Substitutions in a nanobody against an acyl carrier protein from Bacteroidota

Target sequence: MERDELLEMAREEIFDKMHEFNYINNIEVIDDVREDSNLSSDLAMDIFDLLEVLMGIEEKMDIRIPDDVFGDKSVDELTVGIFVDMLYDWFKSK

Starting nanobody, numbered sequentially along the chain: QVQLQESGGGLVQAGGSLRLSCAASGNPLGISSFGWYRQAPGKEREFVAAIAYDGRTYYADSVKGRFTISRDNAKNTVYLQMNSLKPEDTAVYYCASRARLYWGQGTQVTVSS

Predicted starting complex, target first:
Amino acid sequence: MERDELLEMAREEIFDKMHEFNYINNIEVIDDVREDSNLSSDLAMDIFDLLEVLMGIEEKMDIRIPDDVFGDKSVDELTVGIFVDMLYDWFKSK
Amino acid sequence: QVQLQESGGGLVQAGGSLRLSCAASGNPLGISSFGWYRQAPGKEREFVAAIAYDGRTYYADSVKGRFTISRDNAKNTVYLQMNSLKPEDTAVYYCASRARLYWGQGTQVTVSS
């Protein structure tokens, strides 16, 4: 799997989770899930949202991502790009 | 459609314990993840704990080691065991499902010093 493929999978999972949340709660739709989007400040994600996105990726790839893949980083320290980079690095190291 | 109802809140002395329950209806627990949030007066609602459908758990640093989230899929119920309670744990506690798509109405927990 290439990084660009993982990036697109991650963008799709984030968009689907956050679009449904915003629609049901009558919050305006998120414009775009960019590589430079901050998961917290731009996309309003917390740790529970991040867990749901990770489980979506696990399901699509039929894998189990370790609980500590992001080390000590909090959600507000992750952009989409950093999120994908750290997952990709873990995936290549297996 | 998921509906969530919290129970088990109350008044407790500091150092005490409470167990909160979140009863879920509409067949929600099979593949759903659940979480607990809390909101103290004048503060924003904050994350407390989450449990995935496969049993993985996550905790806010402020409750790690004191609180335990669990689920009983046969009873469609999620639990929050709260030990070593502190006055700063005083809040309305909310159960949430599917990354905050569905919320209960909340149960008050008051910890007196």
């Amino acid at each position: 799997m290439e990084r660009d493929e993982l990036l697109e999978m991650a963008r799709e999972e984030i968009f689907d989770k956050m679009h449904e949340f915003n629609y049901i709660n009558n919050i305006e739709v998120i414009d775009d899930v960019r590589e430079d989007s901050n998961l917290s400040s731009d996309l309003a994600m917390d740790i529970f949202d991040l867990l749901e996105v990770l489980m979506g990726i696990e399901e699509k790839m039929d894998i189990r991502i370790p609980d500590d893949v992001f080390g000590d980083k909090s959600v507000d320290e992750l952009t989409v790009g950093i999120f994908v980079d750290m997952l990709y690095d873990w995936f290549k190291s297996k | 459609q998921v509906q969530l109802q919290e129970s088990g809140g109350g008044l407790v002395q500091a150092g005490g314990s409470l167990r909160l329950s979140c009863a879920a209806s509409g067949n929600p627990l099979g593949i759903s993840s659940f979480g607990w949030y809390r909101q103290a007066p004048g503060k924003e609602r904050e994350f407390v704990a989450a449990i995935a459908y496969d049993g993985r758990t996550y905790y806010a640093d402020s409750v790690k080691g004191r609180f335990t989230i669990s689920r009983d899929n046969a009873k469609n119920t999620v639990y929050l065991q709260m030990n070593s309670l502190k006055p700063e744990d005083t809040a309305v506690y909310y159960c949430a499902s599917r990354a905050r798509l569905y919320w209960g109405q909340g149960t008050q927990v008051t910890v007196s010093s």

All structures and outcomes here are computed, and none has been measured.

1. Binder Ser32 in CDR1 has no steady contact, and Ala99 in CDR3 rests against target Asp49. Are S32R and A99N likely to make the binder stickier? Result: Yes, it is predicted to be stickier, and this candidate becomes the running best. Arg32 forms a salt bridge with target Glu59, while Asn99 meets target Lys17. The added charge pair plausibly helps, though either substitution could be responsible.

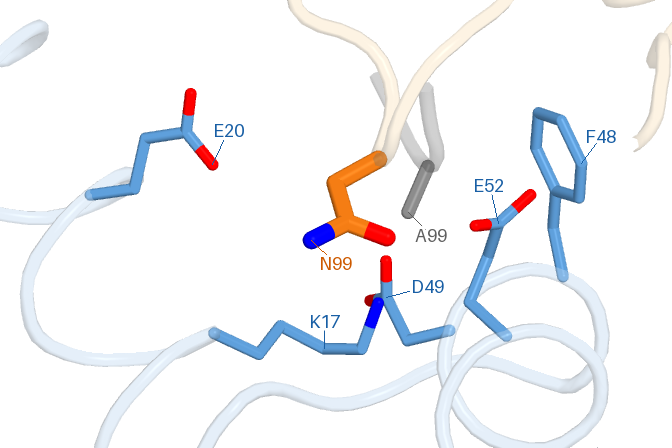
A99N near target Lys17, Asp49 and Glu52, with the old side chain gray, the new one orange and target residues blue. Each close-up shows one of several predicted models, with close polar atoms joined by dashes; only those that persist from model to model count as bonds in the text.

2. Binder Arg56 in CDR2 pairs with target Glu58 and Asp67, despite lying near the like-charged Arg64; Asn99 touches target Lys17. What happens to binding with R56G and N99T? Result: Predicted binding decreases sharply, and both are discarded. The model finds no reliable arrangement for the complex. Glycine cannot form salt bridges, which may matter, but the threonine's share is unknown.

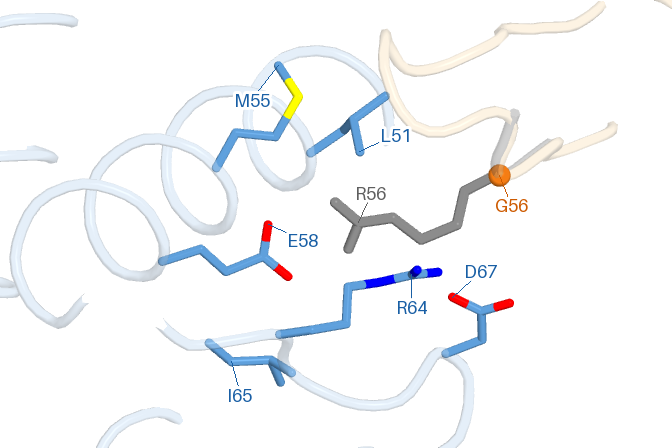
R56G overlaid on the earlier pose, near target Glu58, Arg64 and Asp67.

3. Binder Phe34 in CDR1 grazes target Phe48, while Asp54 in CDR2 pairs with target Arg64 but lies near Glu58. How do F34Y and D54S affect binding? Result: They are predicted to impair it, so the running best stands. Tyr34 remains peripheral, Ser54 hardly reaches Arg64, and binder Ala52 loses target Leu51. The lost salt bridge may outweigh any relief from repulsion.

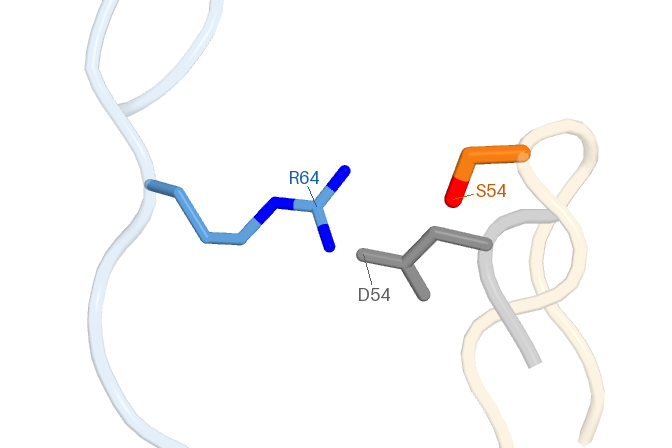
D54S beside target Arg64.

4. In CDR3, binder Arg98 pairs with target Glu20. Arg100 pairs with target Asp46 and Asp49, hydrogen-bonds to the Ala44 backbone and touches Phe21 and Phe48. How would affinity compare with R98H and R100S? Result: Predicted affinity is far lower, and neither is kept. The binder cannot be placed with confidence. Removing positive charges that face an acidic patch is a likely cause.

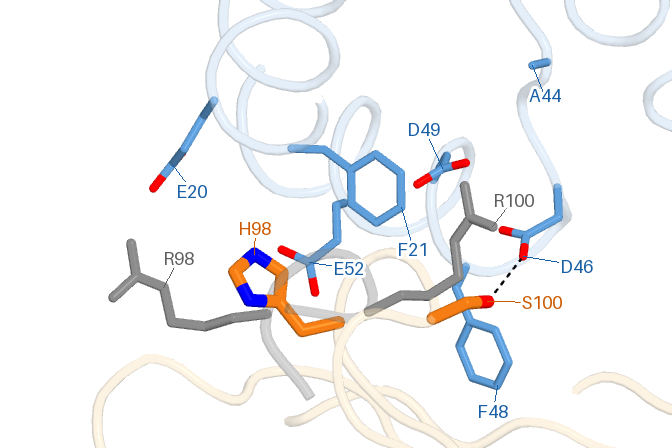
R100S and R98H near target Glu20, Asp46 and Asp49.

5. Binder Arg56 still reaches target Glu58, Arg64 and Asp67. Is the R56H variant a stronger binder? Result: No, it is predicted to be weaker, and arginine stays. His56 touches and hydrogen-bonds to Asp67, but the salt bridges disappear. Shorter and mostly uncharged, histidine appears unable to replace them, even though it avoids the repulsion from Arg64.

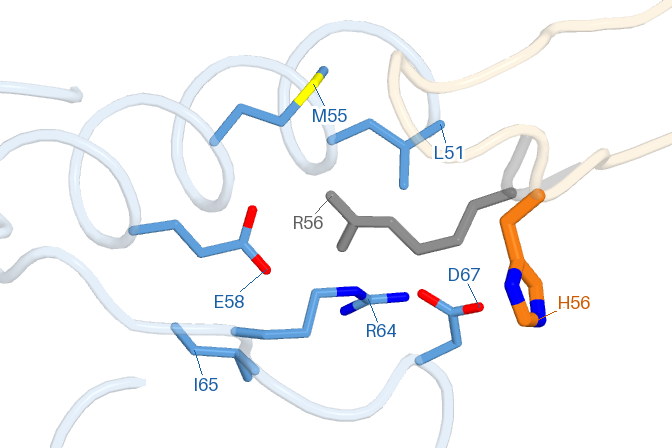
R56H near target Glu58, Arg64 and Asp67.

6. Binder Ala50 in CDR2 touches target Phe48, and Arg100 engages target Phe21, Ala44, Asp46, Phe48 and Asp49. What do A50V and R100K do to recognition? Result: Predicted recognition improves, and both enter the running best. Val50 reaches target Leu51 as well as Phe48. Lys100 gives up Phe21 and Ala44 but keeps its salt bridges, while binder Arg32 gains target Glu13 and Glu52. Fuller hydrophobic packing with the charge preserved may explain the gain.

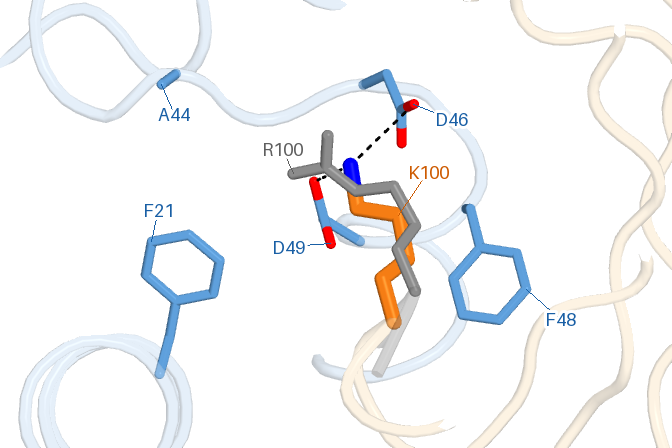
R100K near target Asp46, Phe48 and Asp49.

7. Binder Arg56 pairs with target Glu58 and lies against Leu51, Arg64 and Asp67; Leu101 in CDR3 touches target Glu20, Phe21 and Ile24. Are R56N and L101F likely to make the binder stickier? Result: No, it is expected to be far less sticky, and both are dropped. No dependable binding geometry emerges. Losing the arginine's charge and reach is a plausible cause, although the phenylalanine may contribute.

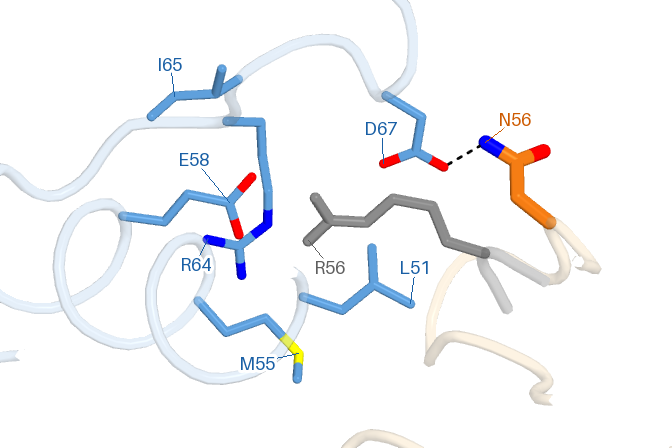
R56N near target Glu58, Arg64 and Asp67.

8. Binder Arg98 pairs with target Glu20, and Leu101 lies against target Glu20, Phe21 and Ile24. What happens to binding with R98N and L101W? Result: Predicted binding stays about level, and the running best is unchanged. Asn98 only brushes Phe21, while Trp101 keeps Glu20 and Phe21. The salt bridge at 98 thus seems dispensable here, unless the tryptophan compensates for it.

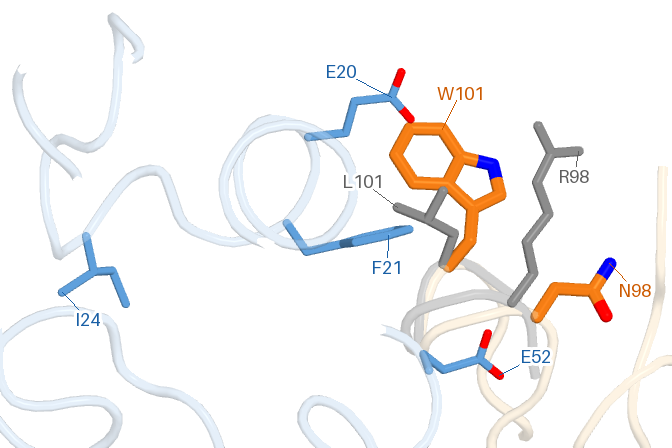
L101W and R98N near target Glu20, Phe21 and Ile24.

9. Binder Phe34 skims target Phe48, and Leu101 retains its contacts with target Glu20, Phe21 and Ile24. How do F34Y and L101I affect binding? Result: They are predicted to improve it, and both are carried forward. Tyr34 stays marginal and Ile101 loses Phe21, so their own contacts do not explain the gain. New hydrogen bonds, from binder Tyr58 to target Asp67 and binder Asn99 to the target Lys17 backbone, suggest an indirect effect.

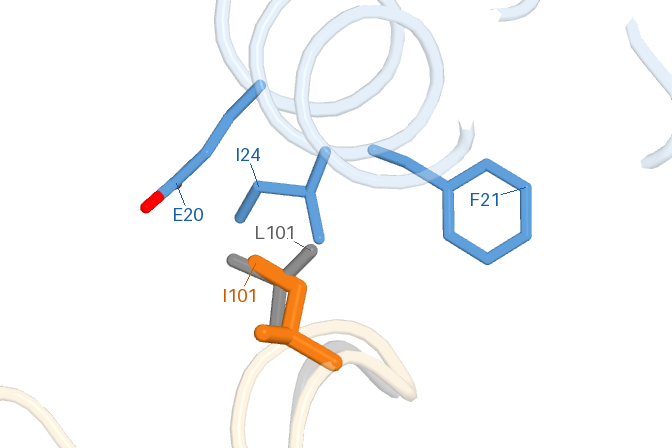
L101I near target Glu20, Phe21 and Ile24.

10. Binder Arg56 pairs with target Glu58 beside Arg64, and Arg98 pairs with target Glu20. How would affinity compare with R56N and R98P? Result: Modelled affinity is far lower, so both are rejected. Asn56 scarcely meets Glu58, Pro98 only grazes target Glu52, and binder Arg32 loses its salt bridges too. Charge pairing weakens across the interface, and proline may also distort CDR3.

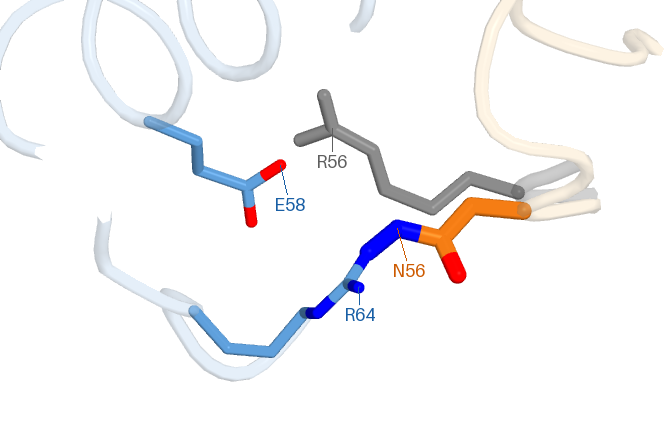
R56N near target Glu58 and Arg64, with the old binder laid onto the new pose.

11. Binder Ser33 in CDR1 hydrogen-bonds to target Glu52, and Arg56 pairs with target Glu58. Is the variant with S33F and R56G a stronger binder? Result: No, it is predicted to be much weaker and is set aside. Phe33 spreads over target Phe48, Leu51, Glu52 and Met55, but Gly56 makes almost no contact. Earlier losses at 56 point to the glycine, leaving the phenylalanine's value open.

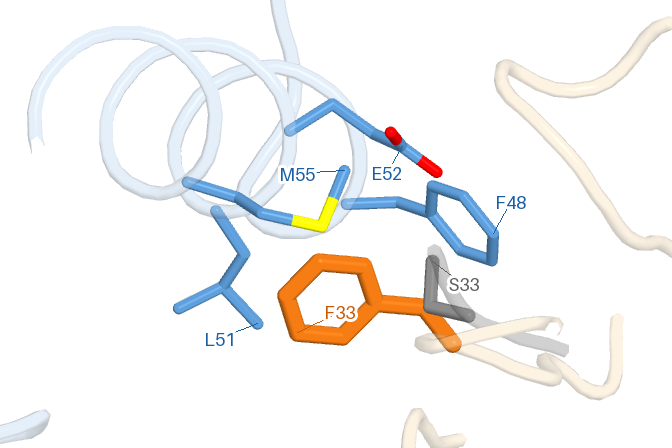
S33F against target Phe48, Leu51, Glu52 and Met55.

12. Binder Arg32 pairs with target Glu13 and Glu59 and contacts Glu52 and Met55, near the like-charged Lys17. Ser97, in CDR3, grazes target Phe48. What do R32H and S97W do to recognition? Result: Predicted recognition suffers, and neither is adopted. His32 retains only a faint contact with Glu52, and Trp97 gains nothing from its bulk. The lost salt bridges are the likeliest explanation.

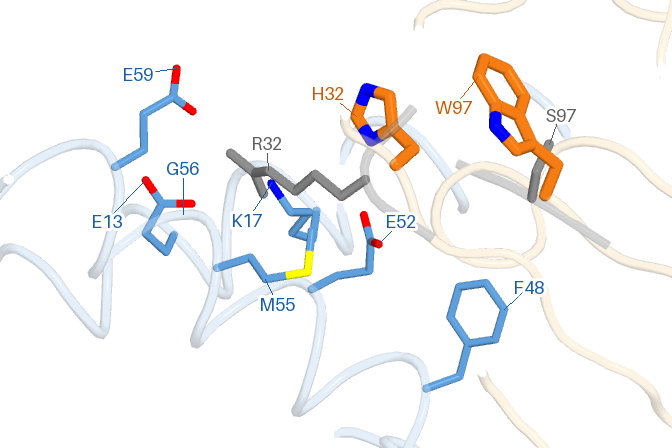
R32H and S97W near target Glu13, Phe48, Glu52 and Glu59.

13. Binder Ser33 hydrogen-bonds to target Glu52 through both backbone and side chain. Is S33T likely to make the binder stickier? Result: Yes, it is predicted to be stickier and becomes the running best. Thr33 trades those bonds for packing against target Phe48 and Glu52, and binder Asn99 gains a hydrogen bond to target Glu20. The extra methyl group seems to suit this partly hydrophobic surface.

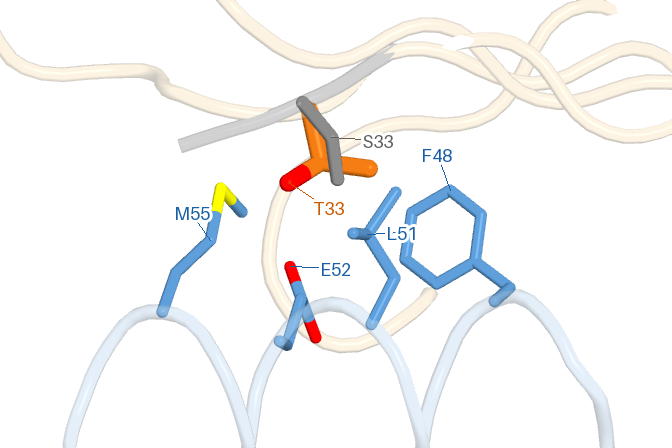
S33T near target Phe48 and Glu52.

14. Binder Thr33 rests on target Phe48 and Glu52, while Asn99 hydrogen-bonds to target Lys17, Glu20 and, through its backbone, Glu52. What happens to binding with T33Y and N99W? Result: Computed binding decreases steeply, and both are discarded. Tyr33 adds target Leu51 and Met55, and Trp99 reaches Met45, Asp49 and Val53, but the bonds to Lys17 and Glu20 vanish. Broader contact apparently fails to repay that loss.

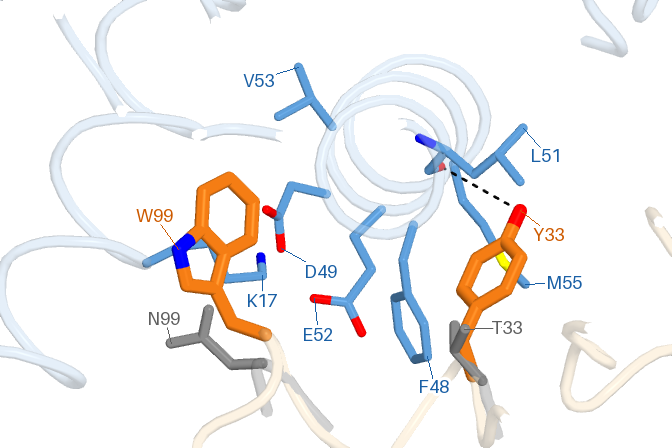
N99W and T33Y near target Lys17, Phe48, Glu52 and Met55.

15. Binder Asn99 keeps its hydrogen bonds to target Lys17, Glu20 and Glu52. How does N99W alone affect binding? Result: It is predicted to impair it, so asparagine stays. Trp99 touches target Lys17, Met18, Phe21, Asp49, Glu52 and Val53, yet only the backbone bond to Glu52 survives. This site seems to prefer polar partners to bulk. The steeper fall in the previous candidate suggests that Tyr33 adds a cost there.

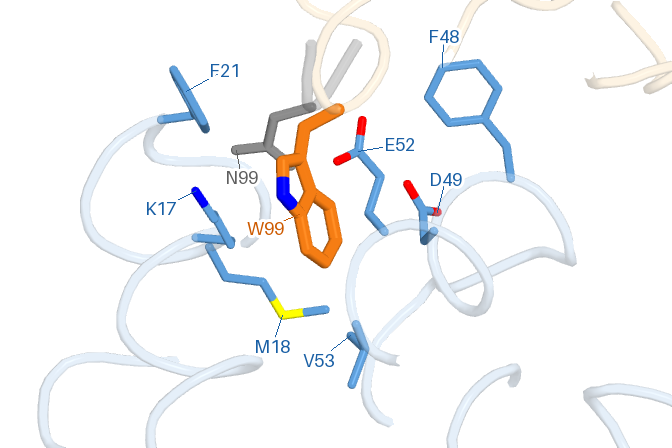
N99W near target Lys17, Met18, Phe21 and Glu52.

16. Binder Thr33 touches target Phe48 and Glu52, and Tyr58 in CDR2 lies against target Ile47 and Leu51. How would affinity compare with T33F and Y58S? Result: Predicted affinity is higher, and both join the running best. Phe33 covers target Phe48, Leu51, Glu52 and Met55, Ser58 largely withdraws, and binder Tyr53 gains a hydrogen bond to target Glu59. The ring plausibly suits this hydrophobic patch, and the smaller serine may let it settle, but their effects are not separated.

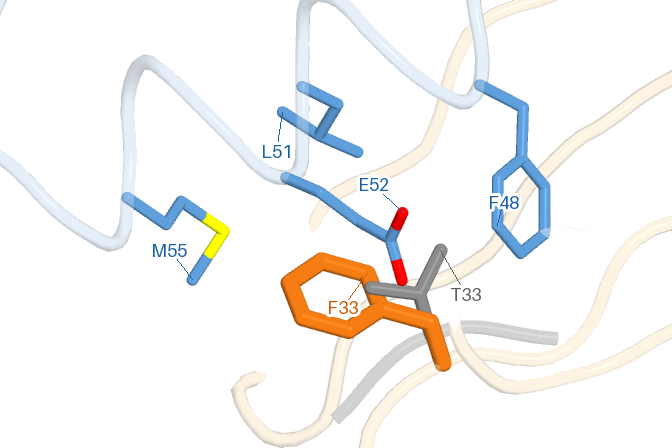
T33F against target Phe48, Leu51, Glu52 and Met55.

17. Binder Phe33 covers target Phe48, Leu51, Glu52 and Met55; Arg56 pairs with target Glu58 and touches Met55 and Arg64. Is the variant with F33K and R56V a stronger binder? Result: No, it is predicted to be far weaker, and the running best holds. Its position on the target is uncertain. Putting a charge on a largely hydrophobic patch and removing a salt bridge could both hurt.

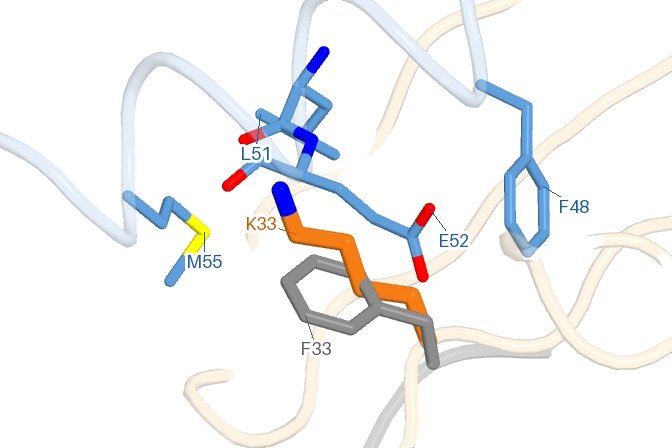
F33K overlaid on the earlier pose, near target Phe48, Leu51, Glu52 and Met55.

18. Binder Tyr53 in CDR2 touches target Met55 and hydrogen-bonds to Glu59, while Ser97 skims target Phe48. What do Y53F and S97R do to recognition? Result: Predicted recognition suffers badly, and neither is kept. The model settles on no trustworthy complex. Phenylalanine lacks the hydroxyl that bonds to Glu59, and arginine may crowd the space beside Phe48; either could be responsible.

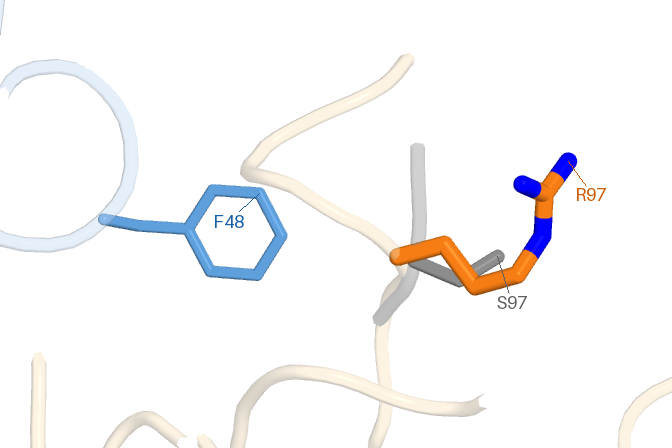
S97R overlaid on the earlier pose, beside target Phe48.

The best design overall is candidate 16, carrying S32R, T33F after S33T, F34Y, A50V, Y58S, A99N, R100K and L101I. Its interface is modelled with confidence, and it is predicted to bind far better than the starting nanobody.

Final sequence: QVQLQESGGGLVQAGGSLRLSCAASGNPLGIRFYGWYRQAPGKEREFVAVIAYDGRTSYADSVKGRFTISRDNAKNTVYLQMNSLKPEDTAVYYCASRNKIYWGQGTQVTVSS

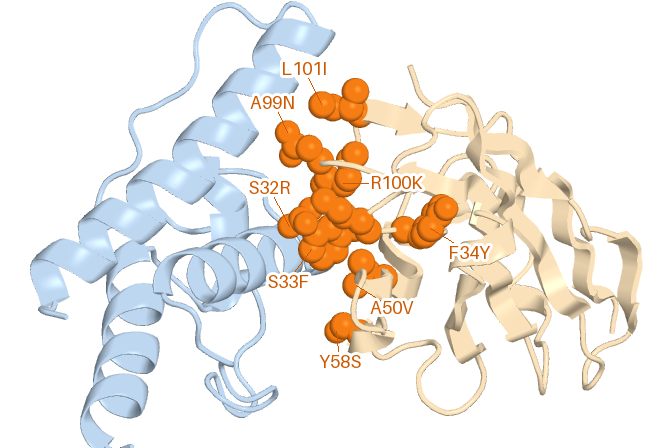
The final complex, with the target pale blue, the binder pale orange and side chains that differ from the start as orange spheres.

The predictions favor a hydrophobic center ringed by charged and polar contacts. Target Ile47, Phe48, Leu51 and Met55 suit nonpolar or aromatic side chains, supplied by binder Phe33, Val50, Ala52, Tyr53 and the framework's Tyr37 and Phe47, with Ile101 meeting target Ile24 to one side. The target's acids suit long, positive side chains: binder Arg32 for Glu59, Arg56 for Glu58, and Lys100 for Asp46 and Asp49. Binder Arg98, facing target Glu20, looks more replaceable. Position 99 favors a small polar residue such as asparagine, able to bond with target Lys17 and Glu20.

The predictions argue most consistently against replacing Arg56, and also against tryptophan at 99. More tentatively, since these were tested only in pairs, avoid bulk at 97, lysine or tyrosine at 33, and losing the positive charge at 32 or 100 or the hydroxyl at 53.